The target was a polymerase beta nucleotidyltransferase domain-containing protein from Gammaproteobacteria: MTYTLPEHTRNEIKQIISGYPEVERATLFGSHAKGTATARSDIDIALQGRQLNRFVLADIALSFDDSDIPLQIDLQNYSDIKNTALKEHIDRIGIQLYP

The starting antibody Fv was: VH: EVQLVESGGGLVQPGGSLRLSCAASGFTPRSPFSNWVRQAPGKGLEWVGEIETTGLLDTTHYAESVKGRFTISRDDSKNSLYLQMNSLKTEDTAVYYCARIWMSRPKRRITISIDHPWGQGTTVTVSS VL: DIVMTQTPLSLSVTPGQPASISCKSSQSLVMSSGKTLLNWVLQKPGQSPQRLIYEASKRDSGVPDRFSGSGSGTDFTLKISRVEAEDVGVYYCMQMFMFLTFGQGTKLEIK

Structure prediction before any mutation:
Amino acid sequence: MTYTLPEHTRNEIKQIISGYPEVERATLFGSHAKGTATARSDIDIALQGRQLNRFVLADIALSFDDSDIPLQIDLQNYSDIKNTALKEHIDRIGIQLYP
Amino acid sequence: EVQLVESGGGLVQPGGSLRLSCAASGFTPRSPFSNWVRQAPGKGLEWVGEIETTGLLDTTHYAESVKGRFTISRDDSKNSLYLQMNSLKTEDTAVYYCARIWMSRPKRRITISIDHPWGQGTTVTVSS
Amino acid sequence: DIVMTQTPLSLSVTPGQPASISCKSSQSLVMSSGKTLLNWVLQKPGQSPQRLIYEASKRDSGVPDRFSGSGSGTDFTLKISRVEAEDVGVYYCMQMFMFLTFGQGTKLEIK
């Protein structure tokens, strides 16, 4: 049985991210993208945007912390990822959440 | 207004250990980037390290001169930041300050707008 | 690492005369929002550092209007229109874009 992130949770994630024009794309990766997630699995999101920086990511993270989303959300700036296997995973298997 | 109070400094021999604390008093908005900065006698200000608290796990970064010897941690229930200093060297003699980047969150949107006054610092002297 | 280069490192000024301090960063300090994450900090003798200017050009509360900051991108200037005896100390530029790094400081003295 494969756990799927609820639609209302996906919509809330999209809504929060849409408040940040610096984000050009948001991609779900990790266990939720591989189909190995459980209801307790953290949500891994890679953010892309030419104007992203650590402060924009911190701003977004605090918005998730203040939300009703009960799961932990791990944000990464795609441009800062040095691990090529991780980048390939995101590119090949990642599920676009935004736009 | 937030006030930062550093403490835990003292005299210690080379190779020793010391743990510094930084407590915020007054109104304390969330601070996703907390830093330690030091100043050796007669020298300029030097960044020591940062703890970033924006994800599931804290992420720490250190100046090369202290990497492997110093560890930054925090305790949100006490609104406190810590610097564990091990294998101390005479070069670590300095006044140590904490510096926090506060983020203001107006009702629907976060803005990055807040710096804070510097505290008095806490003095670490490493000598035999 | 962002390197901050500050000039001059020492400045001796007759009271009532202007002073100017330059700071250059190795990369842009401008966020996408347009905010510039550059502060000017003064450390008076025997005191803790205190912020004078934030966001390159904004004076902190209680800072006299004889202090002004300007610049953009990578080149920044702190000006004091008329130096007073209480302005003695070491001035640092400090970037907040990637961790915290400081210029080497400019020691201001009165002739």
């Amino acid at each position: 049985m494969t756990y799927t992130l609820p639609e209302h949770t996906r919509n809330e994630i999209k809504q929060i991210i849409s408040g940040y024009p610096e984000v050009e794309r948001a991609t779900l990766f990790g266990s939720h993208a591989k189909g190995t997630a459980t209801a307790r699995s953290d949500i891994d999101i890679a953010l892309q945007g030419r104007q992203l920086n650590r402060f924009v990511l911190a701003d977004i993270a605090l918005s998730f912390d203040d939300s009703d989303i009960p799961l932990q959300i791990d944000l990464q700036n795609y441009s800062d990822i040095k691990n090529t296997a991780l980048k390939e995973h995101i590119d090949r298997i990642g599920i676009q959440l935004y736009p | 207004e937030v006030q930062l109070v550093e403490s835990g400094g003292g005299l210690v021999q080379p190779g020793g250990s010391l743990r510094l604390s930084c407590a915020a008093s007054g109104f304390t908005p969330r601070s996703p980037f907390s830093n330690w900065v030091r100043q050796a006698p007669g020298k300029g200000l030097e960044w020591v390290g940062e703890i970033e608290t924006t994800g599931l796990l804290d992420t720490t970064h250190y100046a090369e001169s202290v990497k492997g010897r110093f560890t930054i941690s925090r305790d949100d229930s006490k609104n406190s930041l810590y610097l564990q200093m091990n294998s101390l060297k005479t070069e670590d003699t300095a006044v140590y300050y904490c510096a926090r980047i506060w983020m203001s969150r107006p009702k629907r949107r976060i803005t990055i707008s807040i710096d804070h006054p510097w505290g008095q610092g806490t003095t670490v002297t490493v000598s035999s | 690492d962002i390197v901050m280069t500050q000039t001059p490192l020492s400045l001796s000024v007759t009271p009532g005369q202007p002073a100017s301090i330059s700071c250059k960063s190795s990369q842009s300090l401008v966020m996408s929002s347009g905010k510039t994450l550059l502060n000017w900090v003064l450390q008076k003798p025997g005191q803790s550092p205190q912020r004078l200017i934030y966001e390159a050009s904004k004076r902190d509360s209680g800072v006299p209007d004889r202090f002004s900051g300007s610049g953009s991108g990578t080149d920044f200037t702190l000006k004091i229109s008329r130096v007073e005896a209480e302005d003695v100390g070491v001035y640092y530029c400090m970037q907040m874009f990637m961790f915290l790094t400081f210029g080497q400081g400019t020691k201001l003295e009165i002739k």

All structures were computed, and each change in binding reflects how a prediction rated that variant's interface, with nothing measured.

The first round changed H:Thr53 to Lys, H:Leu56 to Gly and L:Phe99 to Asp, and the Fv was predicted to bind about as before. (H: and L: mark the heavy and light chains, each numbered sequentially; target residues have no prefix.) H:Gly56 traded packing against Gln72 for a backbone hydrogen bond to Asp74, and L:Asp99 traded packing against Arg54 for a backbone bond to it. Position H:53 stayed uninvolved, and H:Thr54 left Ala58. The exchanges may have cancelled, and the starting design remained the baseline.

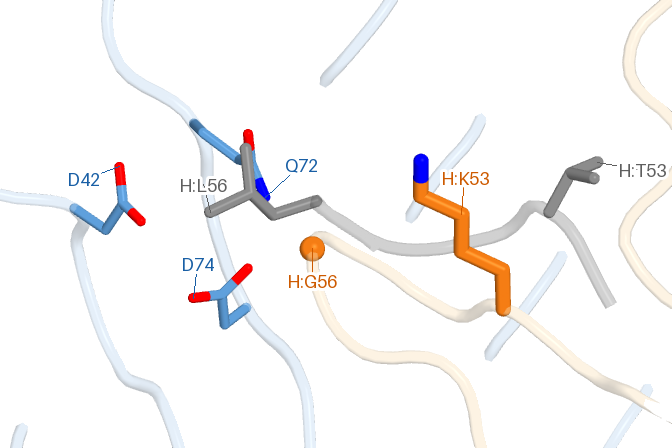
H:Leu56 to Gly and H:Thr53 to Lys, with old side chains gray, new ones orange and target Asp42, Gln72 and Asp74 blue. Throughout, dashed lines are the polar contacts of just the one model drawn; the description keeps to bonds found in a majority of the models.

Round two took H:Gly55 to Gln and H:Leu57 to Lys, which the model suggested enhanced recognition. Neither old residue had a consistent partner. H:Gln55 now lay against Ala61, hydrogen-bonded to Asp65 and paired backbones with Leu75. H:Lys57 formed salt bridges with Asp44 and Asp74, an acidic pair that leucine could not complement. Both substitutions entered the baseline.

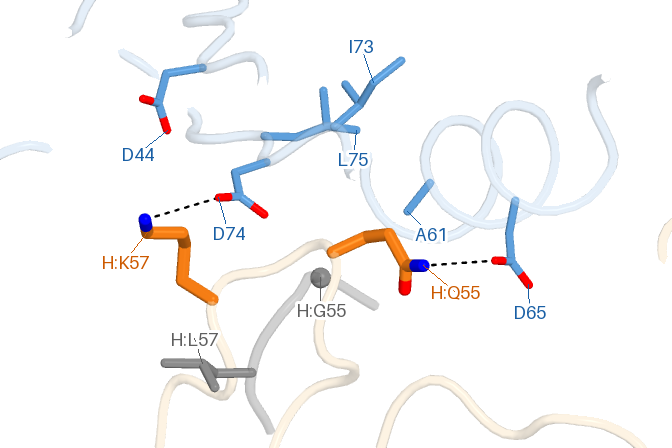
H:Gly55 to Gln and H:Leu57 to Lys, with target Asp44, Ala61, Asp65, Asp74 and Leu75.

After H:Glu50 to Pro, H:Lys57 to Glu and H:Met103 to Val in round three, predicted binding was far weaker. The variant could not be placed reliably, so only the old contacts offered clues. The substitutions removed a salt-bridge partner of Arg54, reversed the charge facing Asp44 and Asp74, and shortened a side chain spanning Phe55, Ala58 and Asp59.

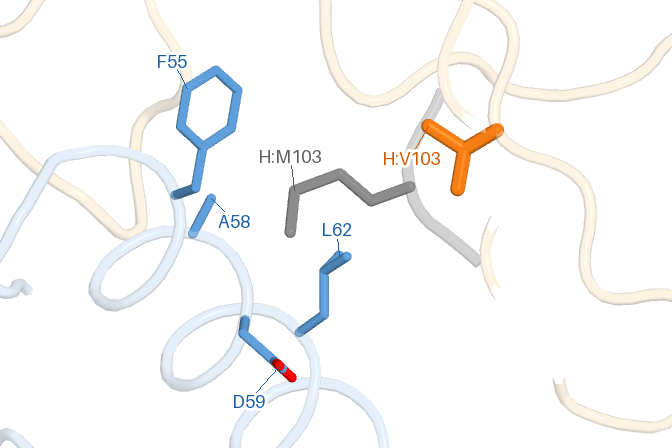
H:Met103 to Val, superposed on the earlier pose, with target Phe55, Ala58, Asp59 and Leu62.

Round four's mutant, H:Ser31 to Ala, H:Thr54 to Val and L:Phe97 to Leu, was expected to bind more avidly than the baseline, and replaced it. Where the phenylalanine had only grazed Arg54 and Phe55, L:Leu97 hydrogen-bonded to Arg54 through its backbone, perhaps because a smaller side chain let the loop settle. The heavy-chain substitutions made no new contacts, and Arg54 lost its H:Glu52 salt bridge and L:Phe99 packing, leaving the gain only partly explained.

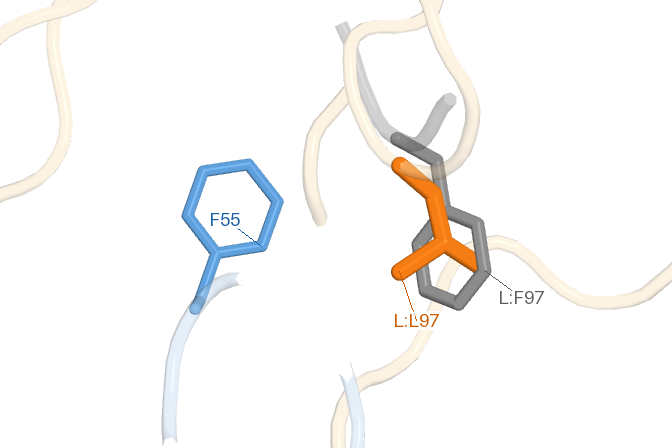
L:Phe97 to Leu beside target Phe55.

Round five returned H:Gln55 to Gly and changed L:Met96 to Ile, loosening binding in the modeled complex. L:Ile96 kept the backbone bond to Arg54. Glycine, however, gave up Ala61, Asp65 and Leu75, and nearby H:Lys57 released Asp74, making the reversion the likelier cause.

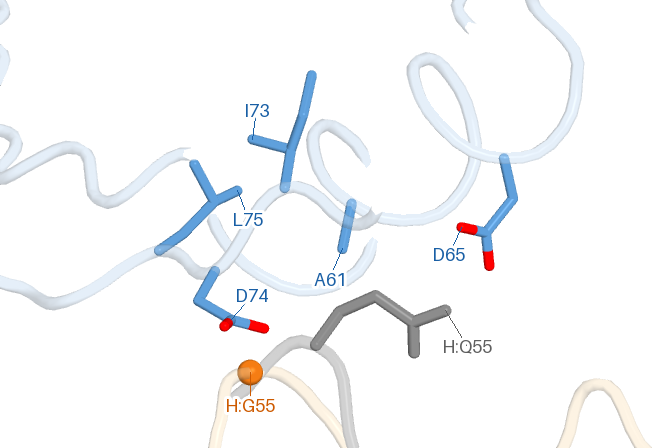
H:Gln55 to Gly, with target Ala61, Asp65, Asp74 and Leu75.

Round six introduced H:Glu50 to Asp, H:Leu56 to Tyr and L:Met98 to Tyr; the Fv was predicted to bind less readily. The shorter acid still paired with Arg54, whereas L:Tyr98 lost a marginal contact there. H:Tyr56 lay against Gln72 instead of Leu57 and Ala58. The H:Arg30 bridge to Asp66 and the H:Gln55 bond to Asp65 also disappeared, suggesting a poorer fit along the helix.

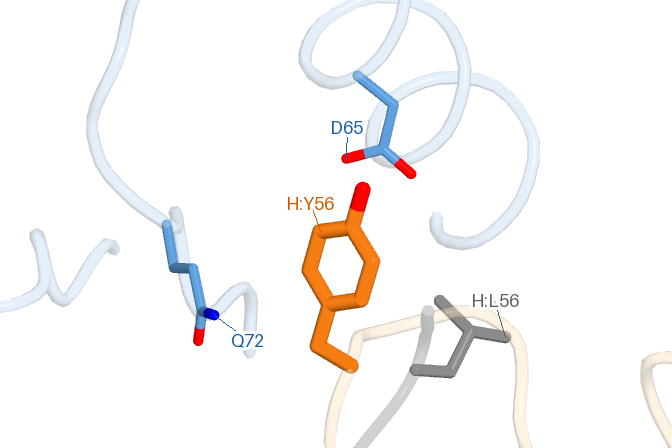
H:Leu56 to Tyr near target Asp65 and Gln72, with the old binder superposed on the new pose.

In round seven, the model suggested that H:Glu52 to Arg with L:Phe99 to Asp hindered recognition. H:Arg52 brushed Arg54, which the glutamate no longer engaged, and L:Asp99 turned a glancing contact with it into a backbone hydrogen bond. These contacts did not explain the decline.

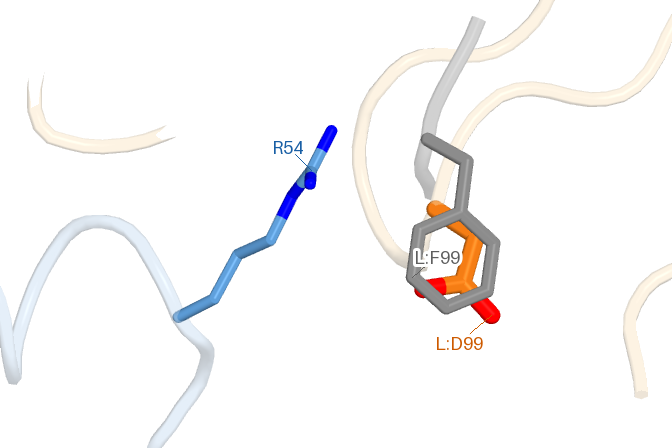
L:Phe99 to Asp beside target Arg54.

After round eight's H:Glu50 to Ala and L:Phe99 to Ile, computed binding was much weaker. L:Ile99 gained a backbone bond to Arg54, but alanine abolished the salt bridge, probably leaving that arginine's charge poorly compensated.

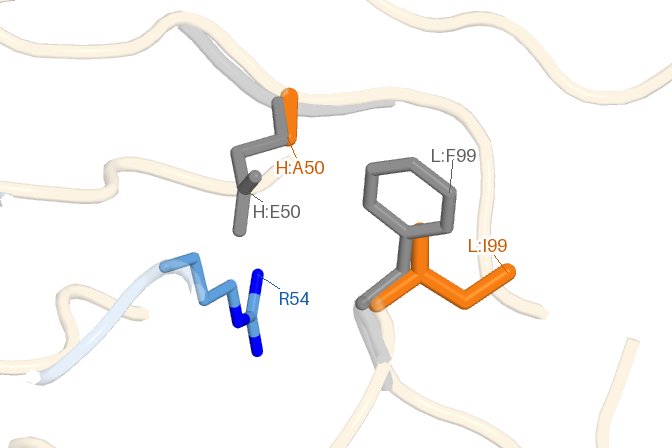
L:Phe99 to Ile and H:Glu50 to Ala around target Arg54.

The ninth mutant, H:Ile101 to Asp, L:Ser32 to Arg and L:Leu97 to Gly, was expected to bind far less avidly than the baseline. It adopted a different pose, with L:Arg32 bridging to Glu22, which serine had only skimmed, and reaching Tyr20 and Asp59. Meanwhile L:Gly97 lost the bond to Arg54, and H:Asp101 lost light contacts with Arg54 and Phe55. New peripheral contacts apparently could not compensate for a disturbed center.

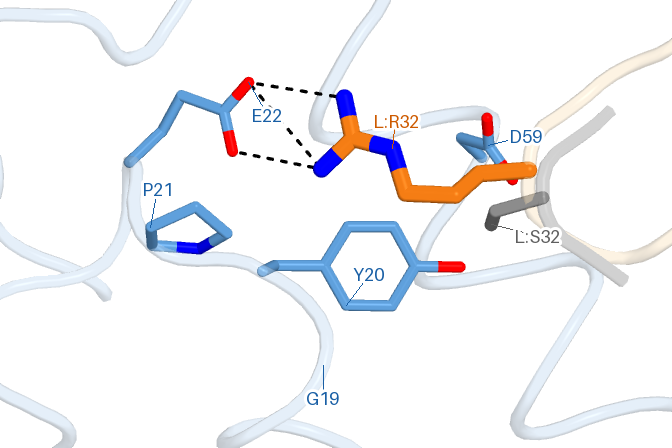
L:Ser32 to Arg near target Tyr20, Glu22 and Asp59, with the old binder superposed on the new pose.

Round ten combined H:Pro32 to Glu, H:Glu52 to Arg and L:Met96 to Ile, and modeled binding tightened. The pose shifted: H:Glu32 gave up proline's contact with Ala58, H:Gln55 exchanged its earlier partners for Leu62, and H:Lys57 hydrogen-bonded to Gln72. Arg54 kept its backbone bond from L:96 and gained packing from H:Glu50 and, despite the like charge, H:Arg52. The arginine and isoleucine had each appeared in losing variants, so the benefit may have depended on the combination. All three joined the baseline.

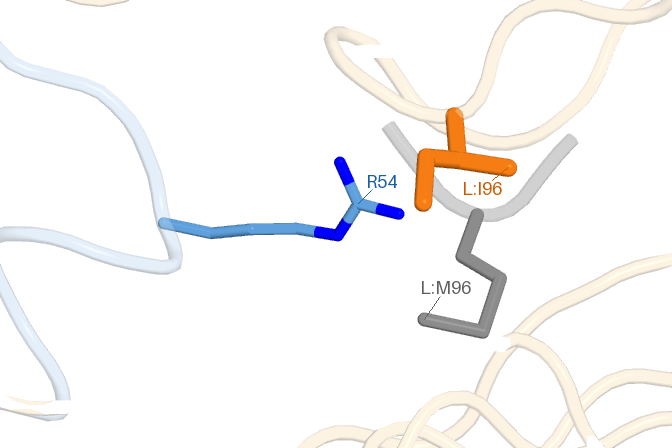
L:Met96 to Ile beside target Arg54.

Round eleven made H:Lys57 to Thr, H:Arg109 to Tyr and L:Ser32 to Gln; the Fv was predicted to bind less readily. The short, neutral threonine lost the Gln72 bond and scarcely reached Asp74. L:Gln32 touched Glu22 without serine's hydrogen bond, and H:Tyr109 lost faint contacts with Gly19 and Tyr20. The missing hydrogen bonds plausibly mattered most.

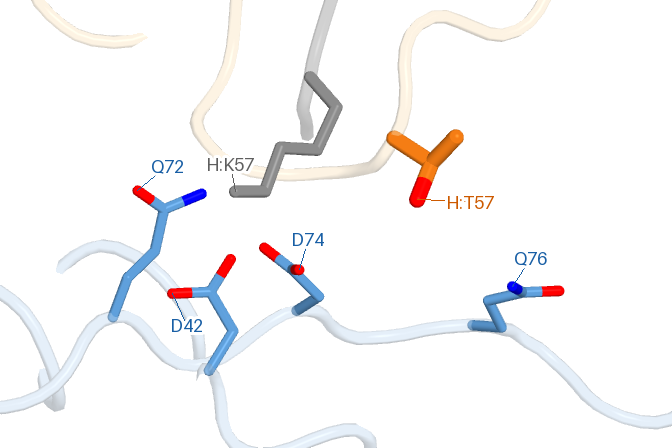
H:Lys57 to Thr, with target Asp42, Gln72, Asp74 and Gln76.

In round twelve, H:Arg30 to His, H:Arg105 to Trp and H:Ile110 to His impaired recognition in the model. Both arginines had lain against Leu62 and paired with Asp66, with H:Arg105 also bonding to Ser63. H:His30 disengaged, H:Trp105 settled on Asp59 and Leu62, and H:His110 kept Asp59 but lost Leu62. The rings apparently could not replace arginine's reach and charge.

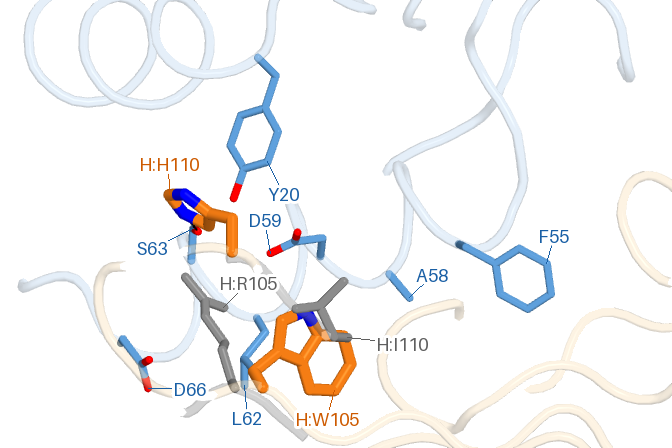
H:Arg105 to Trp and H:Ile110 to His, with target Asp59, Leu62, Ser63 and Asp66.

After H:Leu56 to Trp, H:Arg105 to Thr and H:Ile110 to Lys in round thirteen, predicted binding was far weaker. The bulky tryptophan left Leu57 and Ala58 and merely grazed Asp65 and Gln72. Neither H:Thr105 nor H:Lys110 held the target, so CDR-H3 lost much of its contact from Asp59 to Asp66.

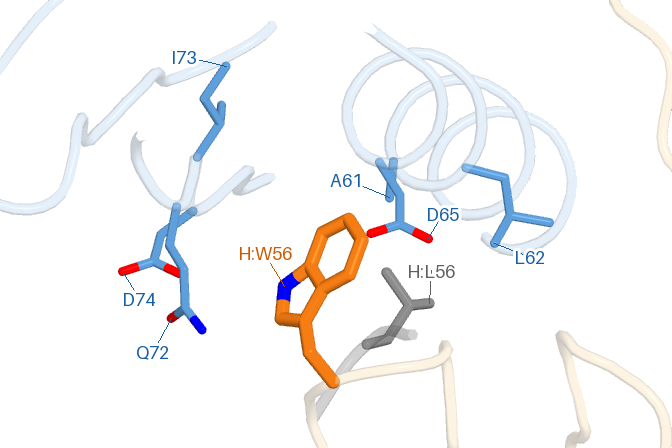
H:Leu56 to Trp near target Asp65 and Gln72, with the old binder superposed on the new pose.

Round fourteen's mutant, H:Ile110 to Leu and L:Met98 to Gln, was expected to bind much like the baseline, and was not kept. Leucine lost Leu62 and only brushed Asp59, but H:Arg105 gained a possibly compensating salt bridge to Asp59. Position L:98 remained at the fringe of Arg54.

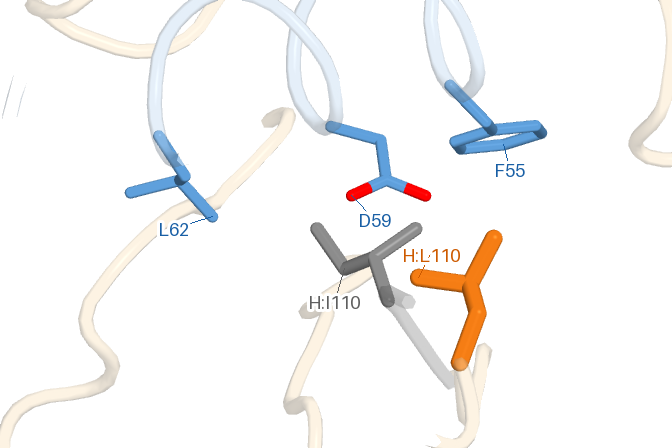
H:Ile110 to Leu, with target Phe55, Asp59 and Leu62.

Round fifteen took H:Leu56 to Val, H:Arg108 to Lys and L:Ile96 to Tyr, and the modeled complex suggested looser binding. Position H:108 stayed off the target, and L:Tyr96 preserved the backbone bond to Arg54. The likelier cost lay in CDR-H2, where the shorter valine moved from Leu57 and Ala58 to Gln72, and H:Lys57 lost its hydrogen bond there.

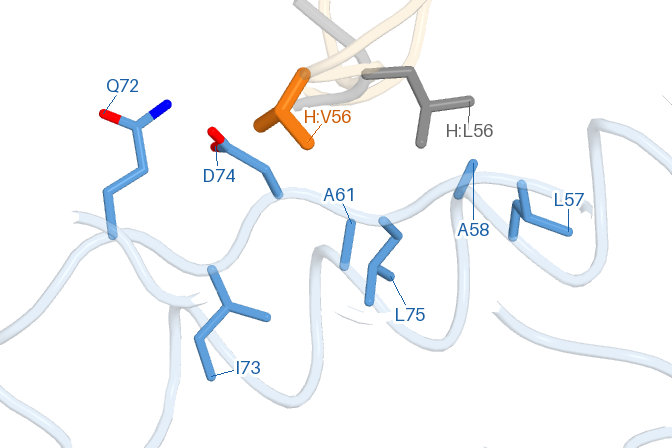
H:Leu56 to Val, with target Leu57, Ala58 and Gln72.

Round sixteen introduced H:Ala31 to Arg, H:Ile101 to Phe and H:Ile110 to Asn; the Fv was predicted to bind far less readily. H:Phe101 lost isoleucine's packing against Phe55, and polar H:Asn110 kept only a slight contact with Asp59. H:Arg31 leaned on Leu62, possibly displacing H:Arg30, which lost both Leu62 and Asp66.

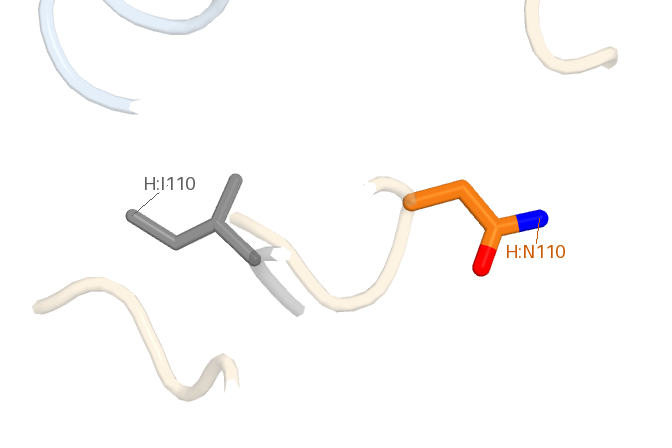
H:Ile110 to Asn, with the old binder superposed on the new pose and no target residue near enough to draw.

In round seventeen, the model suggested that H:Met103 to Pro, H:Arg109 to Thr and L:Met98 to Ser hindered recognition. None of the new residues engaged the target. H:Arg109 and L:Met98 had been marginal anyway, but H:Met103 had covered Phe55 and Ala58, which a short, rigid proline probably could not reach.

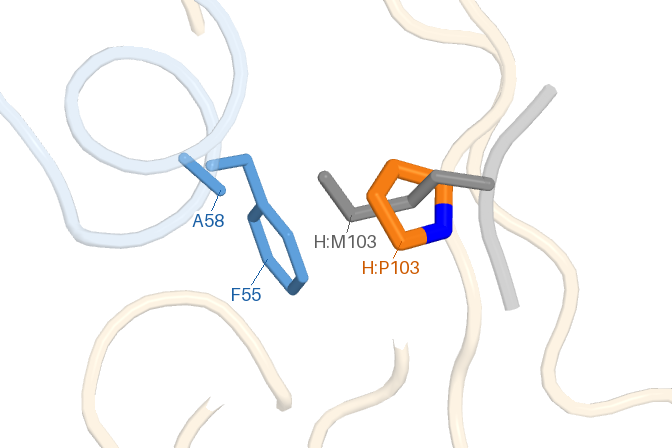
H:Met103 to Pro, with target Phe55 and Ala58.

The best design was therefore that of round ten, which also carried the substitutions of rounds two and four. It was predicted to bind far better than the start, with moderate confidence in its interface.

Its sequence was: VH: EVQLVESGGGLVQPGGSLRLSCAASGFTPRAEFSNWVRQAPGKGLEWVGEIRTVQLKDTTHYAESVKGRFTISRDDSKNSLYLQMNSLKTEDTAVYYCARIWMSRPKRRITISIDHPWGQGTTVTVSS VL: DIVMTQTPLSLSVTPGQPASISCKSSQSLVMSSGKTLLNWVLQKPGQSPQRLIYEASKRDSGVPDRFSGSGSGTDFTLKISRVEAEDVGVYYCMQILMFLTFGQGTKLEIK

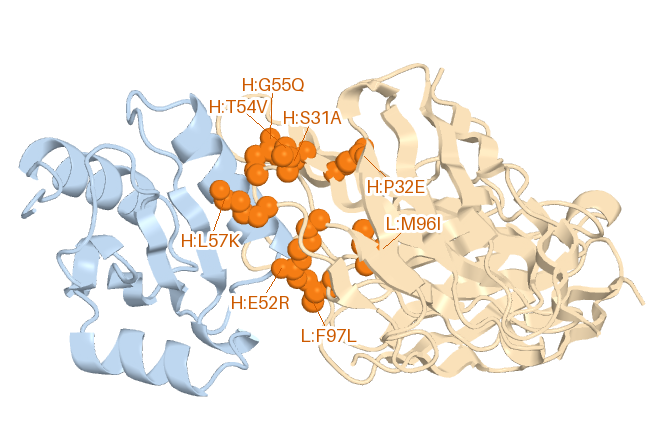
The final complex, with the target pale blue, the Fv pale orange and side chains differing from the start as orange spheres.

Overall, the predictions favored a binder that enclosed Arg54, with glutamate at H:50 supplying the countercharge and L:96 and L:97 supplying backbone hydrogen bonds. They favored hydrophobic cover for Phe55, Leu57 and Ala58, shared among H:Phe33, H:Leu56, H:Ile101, H:Met103, L:Met31 and L:Leu37, and an aliphatic residue at H:110. Around that core they preferred arginines at H:30 and H:105 for Leu62 and Asp66, glutamine at H:55, lysine at H:57 for Gln72 and Asp74, and serine at L:32 for Glu22.

Because substitutions always came in groups, each preference remained an inference. The predictions argued against removing the H:50 acid or the basic side chains facing the target's aspartates, shortening H:Met103, replacing H:Ile101 with an acid or a ring, and making H:110 polar. At H:56, aromatics and valine appeared only in losing variants, although glycine was tolerated in the starting background.